How does a small binder hold a surface that mixes greasy and charged side chains? The target, ChaB from Actinokineospora, poses this problem across its helices and a loop, and the binder is an 84-residue minibinder.

Target sequence: MPRPTSPKTLSQTHELVMSFRPAYTAPPADWKAFREKAARLYTEIADIDRHHHHEAMAWASSEREKAAEIGRAMREARAVEAK

Starting binder: QSRDAVSPALLKHINDRFGKVFREEVESPEDIRKFERFEDALRGRDRPALVEALRALARRFAGSEPMRRAAARAFRDLGAPDEA

Structure prediction before any mutation:
């Protein structure tokens, strides 16, 4: 069954984000990119699904924070290796 | 020591099978959060945390026969067959 190509609701956005969620073994860079893309999609749906605006923005913020945490961990790992 | 570690192949098998069914059953943000705990346990190779995460998912989806079957399979593979 084809999935929506243009989500109209927060619920459909969750489904889309789940559809490209990487494997748990994926490298940190792939996870960071996934979190960033998810945050963009949640930000976009916040202005379409106005009934769920605040929840969508909370999801966008949470994904953005997770991406930042991964980015920080990657920078620390590179710094340790350079020593 | 070596007996405490769950093999990466087994973990991948559990994730491939259970994750496929979960994607068909997920309904809410809290379901996604429970699945994230399951993935964290897989990544950490933490058998007790993995069993606990599976119990939470099995309880949440107790009304879904596909999810009950997937969870039962995973518990059996982990050596915890009677999550009643």
């Amino acid at each position: 069954m084809p999935r929506p190509t243009s989500p109209k609701t927060l619920s459909q956005t969750h489904e889309l984000v789940m559809s490209f969620r990487p494997a748990y073994t994926a490298p940190p860079a792939d996870w960071k990119a996934f979190r960033e893309k998810a945050a963009r999609l949640y930000t976009e749906i916040a202005d379409i699904d106005r009934h769920h605006h605040h929840e969508a923005m909370a999801w966008a913020s949470s994904e953005r924070e997770k991406a930042a945490e991964i980015g920080r961990a990657m920078r620390e790992a590179r710094a340790v290796e350079a020593k | 020591q070596s007996r405490d570690a769950v093999s990466p192949a087994l973990l991948k098998h559990i994730n491939d099978r259970f994750g496929k069914v979960f994607r068909e059953e997920v309904e809410s943000p809290e379901d996604i959060r429970k699945f994230e705990r399951f993935e964290d346990a897989l990544r950490g190779r933490d058998r007790p945390a993995l069993v606990e995460a599976l119990r939470a998912l099995a309880r949440r989806f107790a009304g879904s026969e596909p999810m009950r079957r997937a969870a039962a399979r995973a518990f059996r593979d982990l050596g915890a067959p009677d999550e009643a």

All structures and changes in binding here are computed, and none has been confirmed by measurement. Each trial makes substitutions in the reference, the best binder so far. Residues belong to the binder unless marked as the target's.

## Trial 1

Q: Do P8E, E36D and P66E help or harm predicted binding?

A: They harm it greatly, leaving no reliable pose. Glu36, in helix 2, forms salt bridges with target Arg21, Arg35 and Lys66, which the shorter aspartate may struggle to reach. Pro8 only grazes target Tyr24, and Pro66 has no lasting contact.

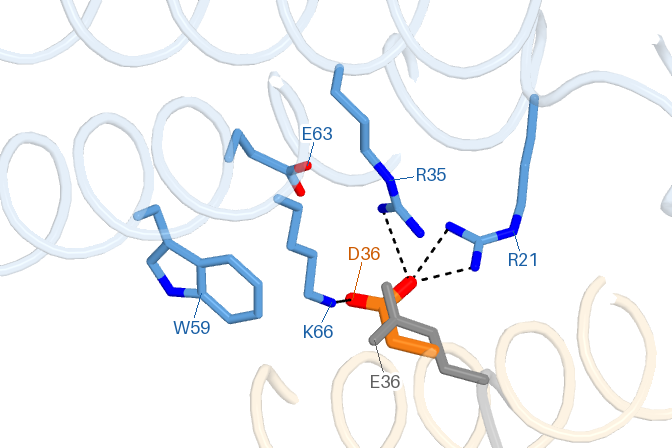
E36D near target Arg21, Arg35 and Lys66, with the old side chain gray, the new one orange and target residues blue. These views use one predicted model apiece and draw its polar contacts as dashes; some don't hold up in repeat predictions, and the text doesn't count them.

## Trial 2

Q: What do K12Q, E39D and R43Q do to predicted binding strength?

A: It falls sharply, and the binder's placement becomes uncertain. In the reference, Glu39 pairs with target Arg21, while Arg43 hydrogen-bonds to the backbone of target Tyr24. Both lie against that tyrosine, which Lys12 just brushes. Shortening two neighbouring contacts may loosen helix 2.

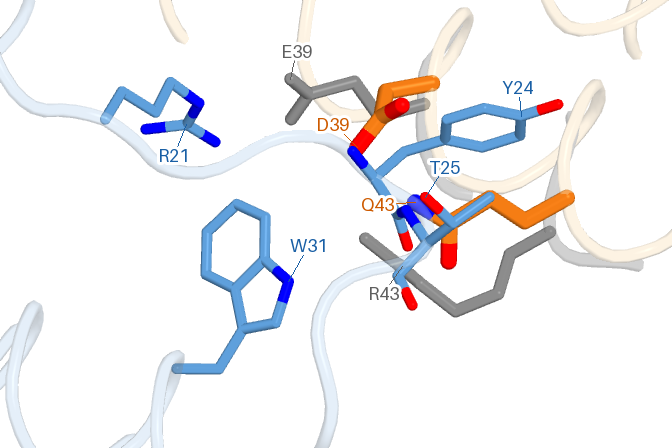
E39D and R43Q overlaid on the reference pose, near target Arg21 and Tyr24.

## Trial 3

Q: Do F22P, R23W and L42F improve the modelled fit?

A: No, predicted binding is far worse, with no dependable pose. Phe22 and Arg23 rest on target Met18, and Leu42 on target Tyr24. Proline removes an aromatic contact and probably disrupts helix 1, while the two new rings may crowd the interface.

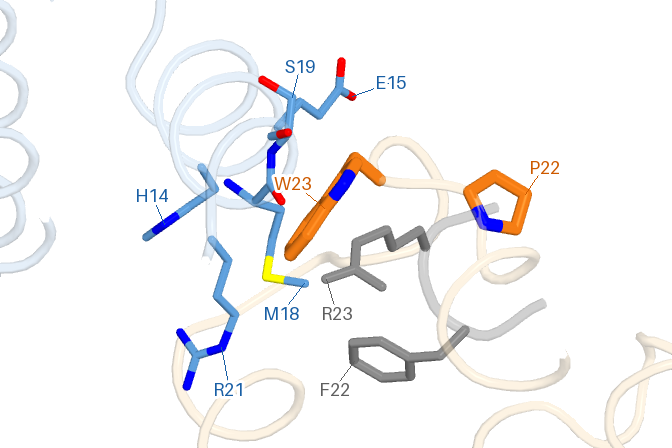
R23W and F22P overlaid on the reference pose, near target Met18 and Arg21.

## Trial 4

Q: Can the R23Y, E39A, R43A variant out-bind the reference?

A: No, it is predicted to fall far short, and its pose is unresolved. Alanines cannot supply Glu39's salt bridge or Arg43's hydrogen bond, and offer target Tyr24 little surface. Tyr23's effect beside target Met18 cannot be separated out.

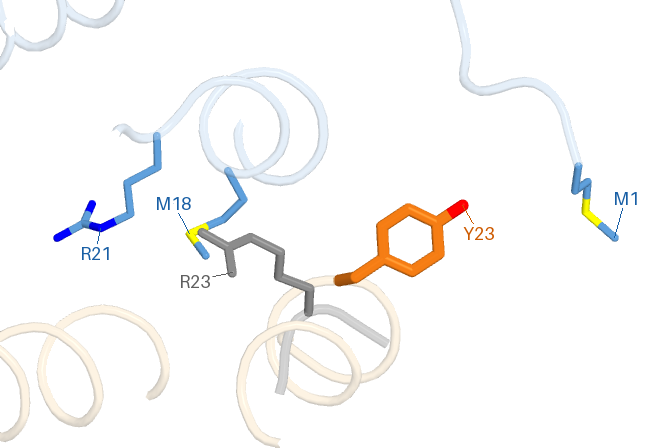
R23Y overlaid on the reference pose, near target Met18 and Arg21.

## Trial 5

Q: Do P29F, I32M and F35M give better predicted affinity?

A: No, much poorer, with no convincing pose. Along helix 2, Pro29 and Ile32 meet target Trp59, Ile32 and Phe35 meet target Met18, and Phe35 also touches target Arg21. The replacements remain nonpolar, so shape may matter as much as greasiness.

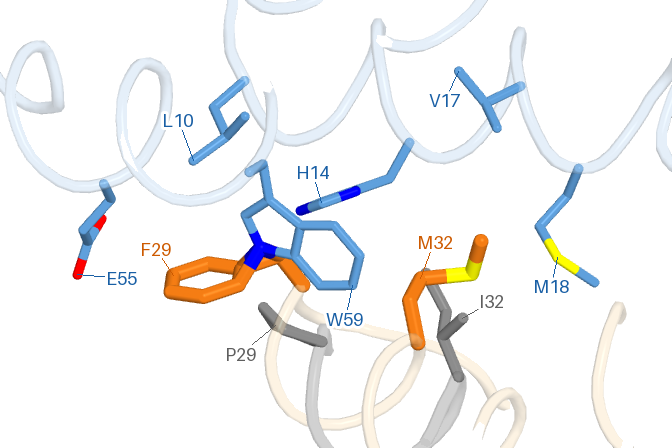
I32M and P29F near target His14, Met18 and Trp59.

## Trial 6

Q: How do R23N, E39D and L42M affect the computed favourability of binding?

A: It drops steeply, and no clear pose emerges. Asn23 offers target Met18 less surface, Asp39 has less reach toward target Arg21, and Met42 replaces a branched contact on target Tyr24 with a flexible one. Any could contribute.

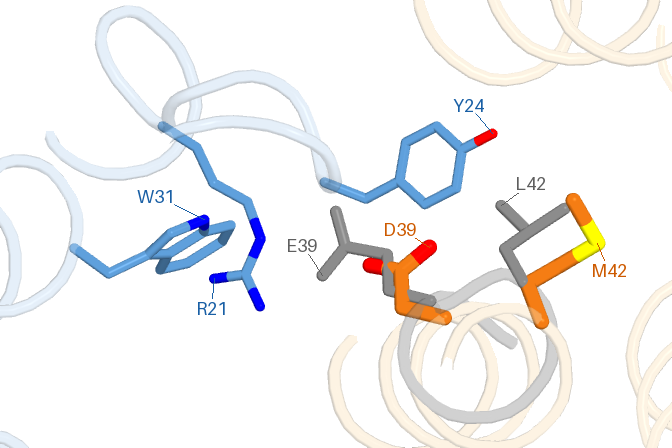
E39D and L42M overlaid on the reference pose, near target Arg21 and Tyr24.

## Trial 7

Q: Are N15Q, F22Q and E36F predicted to help or harm binding?

A: To harm it badly, with the pose left in doubt. Phe36 cannot form Glu36's salt bridges, and Gln22 replaces the ring on target Met18 with a polar group. Gln15 lengthens a side chain that lies against target Tyr24.

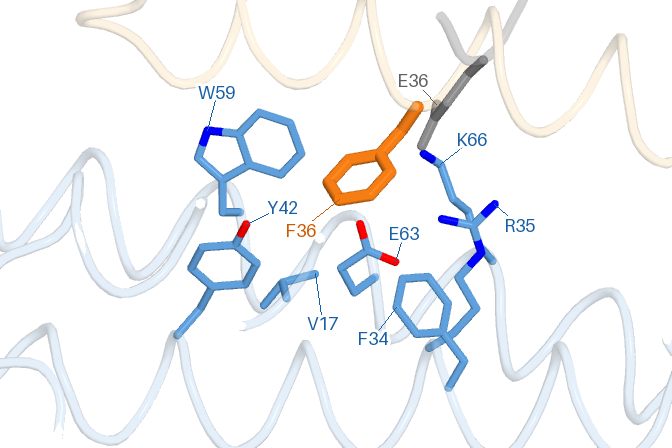
E36F near target Arg35, Trp59, Glu63 and Lys66.

## Trial 8

Q: What is the impact of L11M, N15S and L42A on predicted binding strength?

A: It decreases, and the binder sits differently. Asn15 and Leu42 pack against target Tyr24 in the reference, with Leu11 at the fringe. None of their replacements keeps a stable contact, suggesting that serine and alanine are too small to hold the ring.

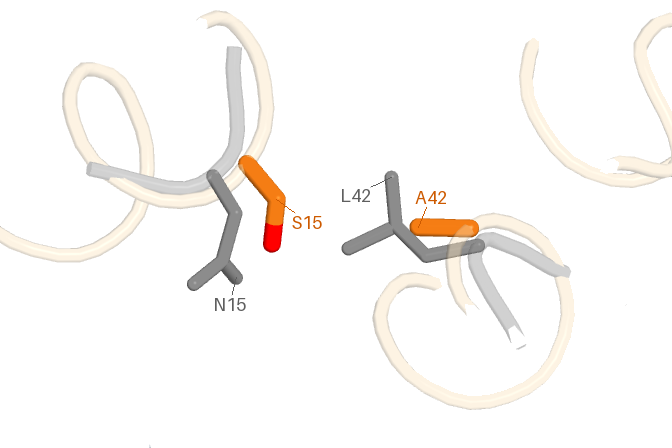
N15S and L42A, with the reference overlaid on the variant's pose.

## Trial 9

Q: Do E36Y, E39D and L42F improve modelled complementarity?

A: No, predicted binding worsens greatly, without a trustworthy pose. Both glutamates that pair with target Arg21 change, one losing its charge and the other its length. Phe42 also adds bulk beside target Tyr24.

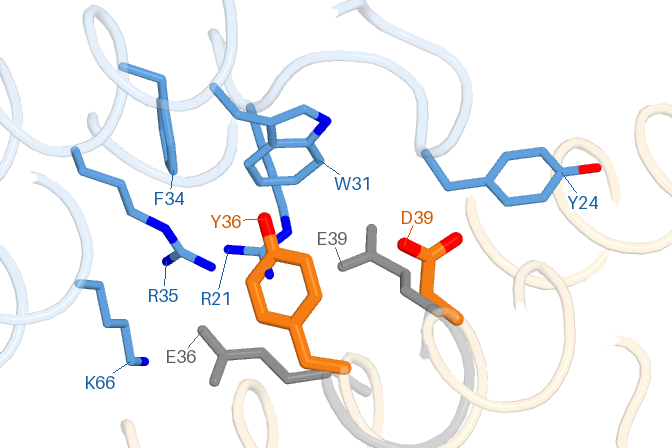
E36Y and E39D overlaid on the reference pose, near target Arg21, Arg35 and Lys66.

## Trial 10

Q: Can the L11A, P29G, R43Q variant out-bind the reference?

A: Yes, by a wide predicted margin, and it becomes the reference. Gly29 gives up proline's contact with target Trp59 but hydrogen-bonds through its backbone to target His14. Nearby, Val26 gains target Met18, Arg33 gains target Trp59, and Glu27's backbone bonds to target Ser11, although Arg23 leaves target Met18.

Removing the proline ring frees a backbone NH and may let this region settle closer, though no substitution is tested alone. Ala11 still grazes target Tyr24, and Gln43 keeps its packing there without arginine's hydrogen bond. R43Q is thus unlikely to explain trial 2 by itself.

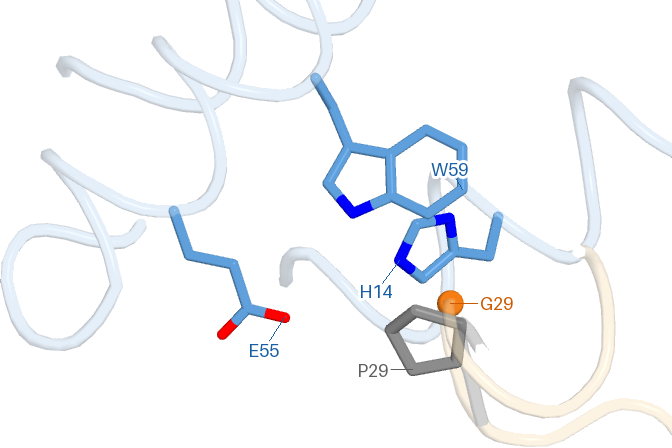
P29G near target His14, Glu55 and Trp59.

## Trial 11

Q: Do N15M, V26Y and F35E raise predicted affinity?

A: No, it is far poorer, and the placement is unreliable. Glu35 puts a charge where phenylalanine covers target Met18. Tyr26 may overfill the loop valine's space against target Glu15 and Met18, while Met15 alters a contact with target Tyr24.

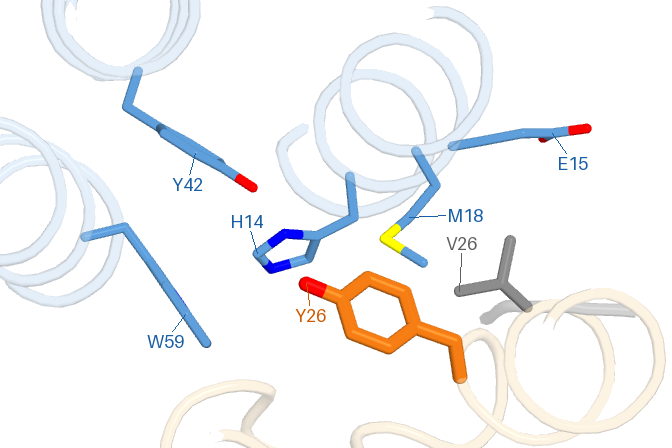
V26Y near target His14, Glu15 and Met18.

## Trial 12

Q: How does the computed favourability of binding respond to K12I, G29E and Q43R?

A: It goes far down, and the pose shifts. Ile12 moves from the edge of target Tyr24 to target His14, Met18 and Trp59. Glu29 loses the backbone bond, and Arg43 leaves target Tyr24, scarcely reaching Met18. Ile32 loses target Met18, Arg33 loses target Trp59, and Glu36 loses target Arg35. The new packing apparently cannot compensate.

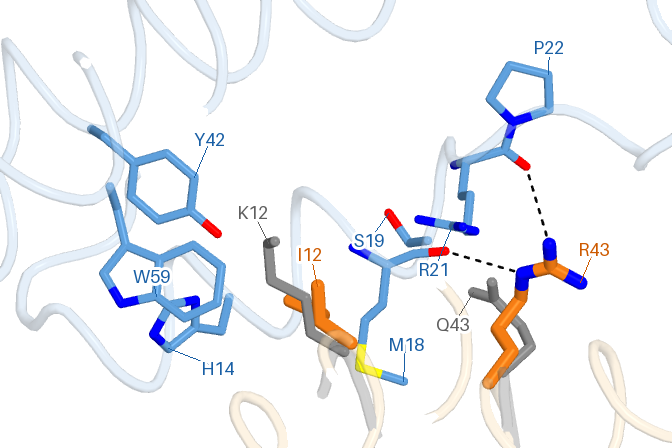
K12I and Q43R near target His14, Met18 and Trp59, with the reference overlaid on the variant's pose.

## Trial 13

Q: Do K12H, S28V and G29A help or harm predicted binding?

A: They harm it severely, and no firm pose remains. Lys12 and the loop's Ser28 make only glancing contacts, but Gly29 bonds to target His14. Even a methyl group may hinder that approach, though the other substitutions could share the blame.

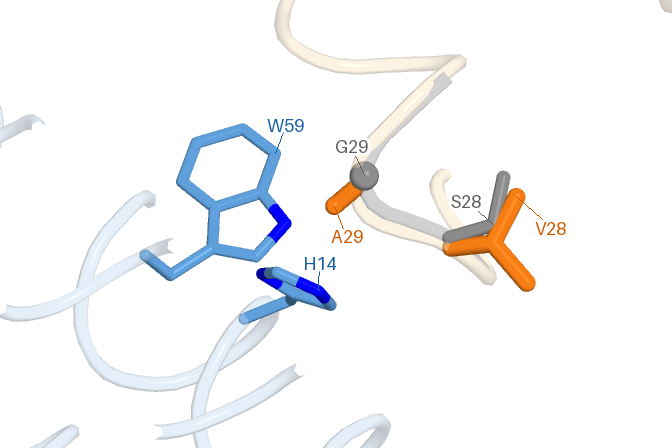
G29A and S28V overlaid on the reference pose, near target His14 and Trp59.

## Trial 14

Q: What happens to predicted binding strength with A11N, K12V and L42I?

A: It decreases greatly. Asn11 still skims target Tyr24, Val12 now packs against it, and Ile42 retains leucine's contact. Glu39 loses that ring, while Arg23 regains target Met18. These modest changes do not explain so large a drop.

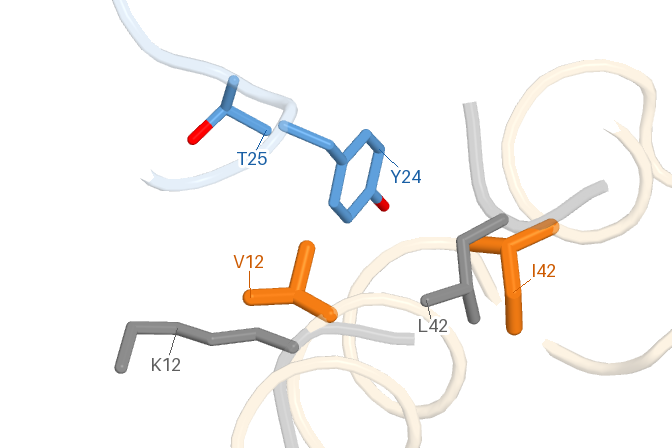
L42I and K12V near target Tyr24 and Thr25.

## Trial 15

Q: Do V26N, E27Q and E39W improve the modelled interface?

A: No, predicted binding is much worse and the pose uncertain. Trp39 cannot form the salt bridge with target Arg21, and Asn26 makes a nonpolar contact on target Met18 polar. Gln27 could in principle keep the backbone bond to target Ser11.

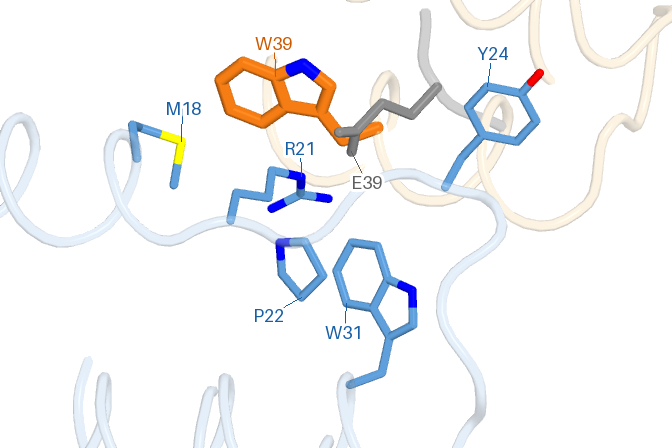
E39W near target Arg21, Tyr24 and Trp31.

## Trial 16

Q: Can the P8E, E27R, I32V variant out-bind the reference?

A: Yes, it is predicted to, and it becomes the reference. Arg27 keeps the backbone bond to target Ser11 and adds packing and a salt bridge with target Glu15. Reversing the charge beside this acid plausibly helps, though it is not tested alone.

The smaller Val32 still meets target His14, Met18 and Trp59, and Glu8 stays at the margin of target Tyr24. Arg23 regains target Met18, and Phe35 regains target Arg21.

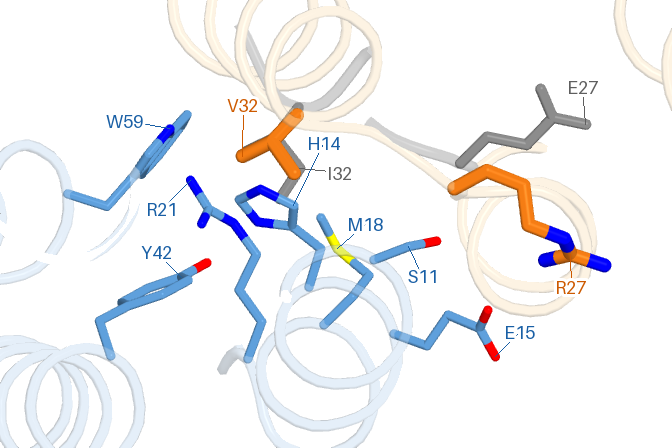
I32V and E27R near target Ser11, Glu15, Met18 and Trp59.

## Trial 17

Q: Do V26N, F35Y and Q43Y give better predicted affinity?

A: No, far poorer, with no credible pose. Asn26 and Tyr35 bring polar groups to the packing around target Met18, where burying them may be costly. Tyr43 replaces glutamine with a bulky ring beside target Tyr24.

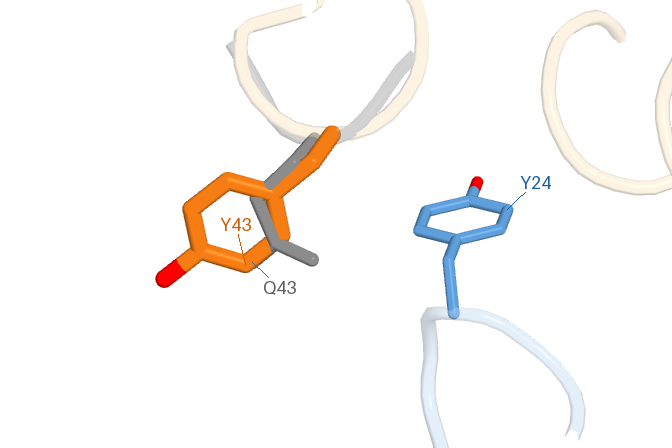
Q43Y overlaid on the reference pose, near target Tyr24.

## What the target wants

The best design comes from trial 16 and carries P8E, L11A, E27R, P29G, I32V and R43Q. It is predicted to bind far better than the start, with a confidently modelled interface.

Final binder: QSRDAVSEALAKHINDRFGKVFREEVRSGEDVRKFERFEDALQGRDRPALVEALRALARRFAGSEPMRRAAARAFRDLGAPDEA

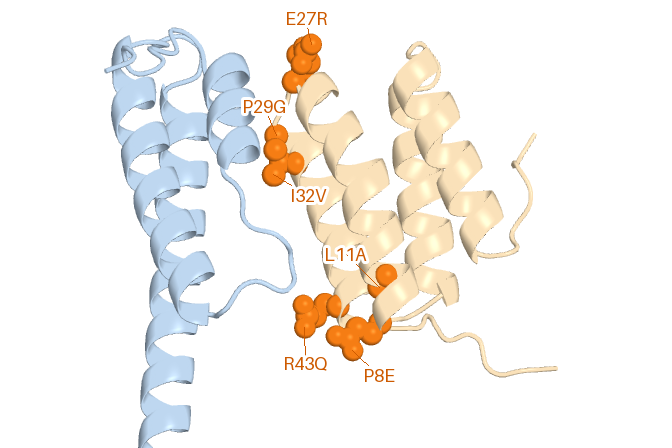
The final complex, with the target pale blue, the binder pale orange and side chains that differ from the start as orange spheres.

The predictions favour nonpolar Phe22, Val26, Val32 and Phe35 around target Met18, with Val32 and Arg33 against target Trp59. They favour glycine at 29, its backbone bonded to target His14, and arginine at 27, opposite target Glu15. Arg23 adds hydrogen bonds to the backbone of target Met18 and Arg21.

Full-length acids suit positions 36 and 39: both pair with target Arg21, and Glu36 also reaches target Arg35 and Lys66, despite nearby target Glu63. Asn15, Glu39, Leu42 and Gln43 enclose target Tyr24.

Because substitutions always come in groups, the cautions are inferences. The predictions argue against shortening or neutralising those acids, making the nonpolar cluster polar, adding a side chain at 29, or reshaping Leu42.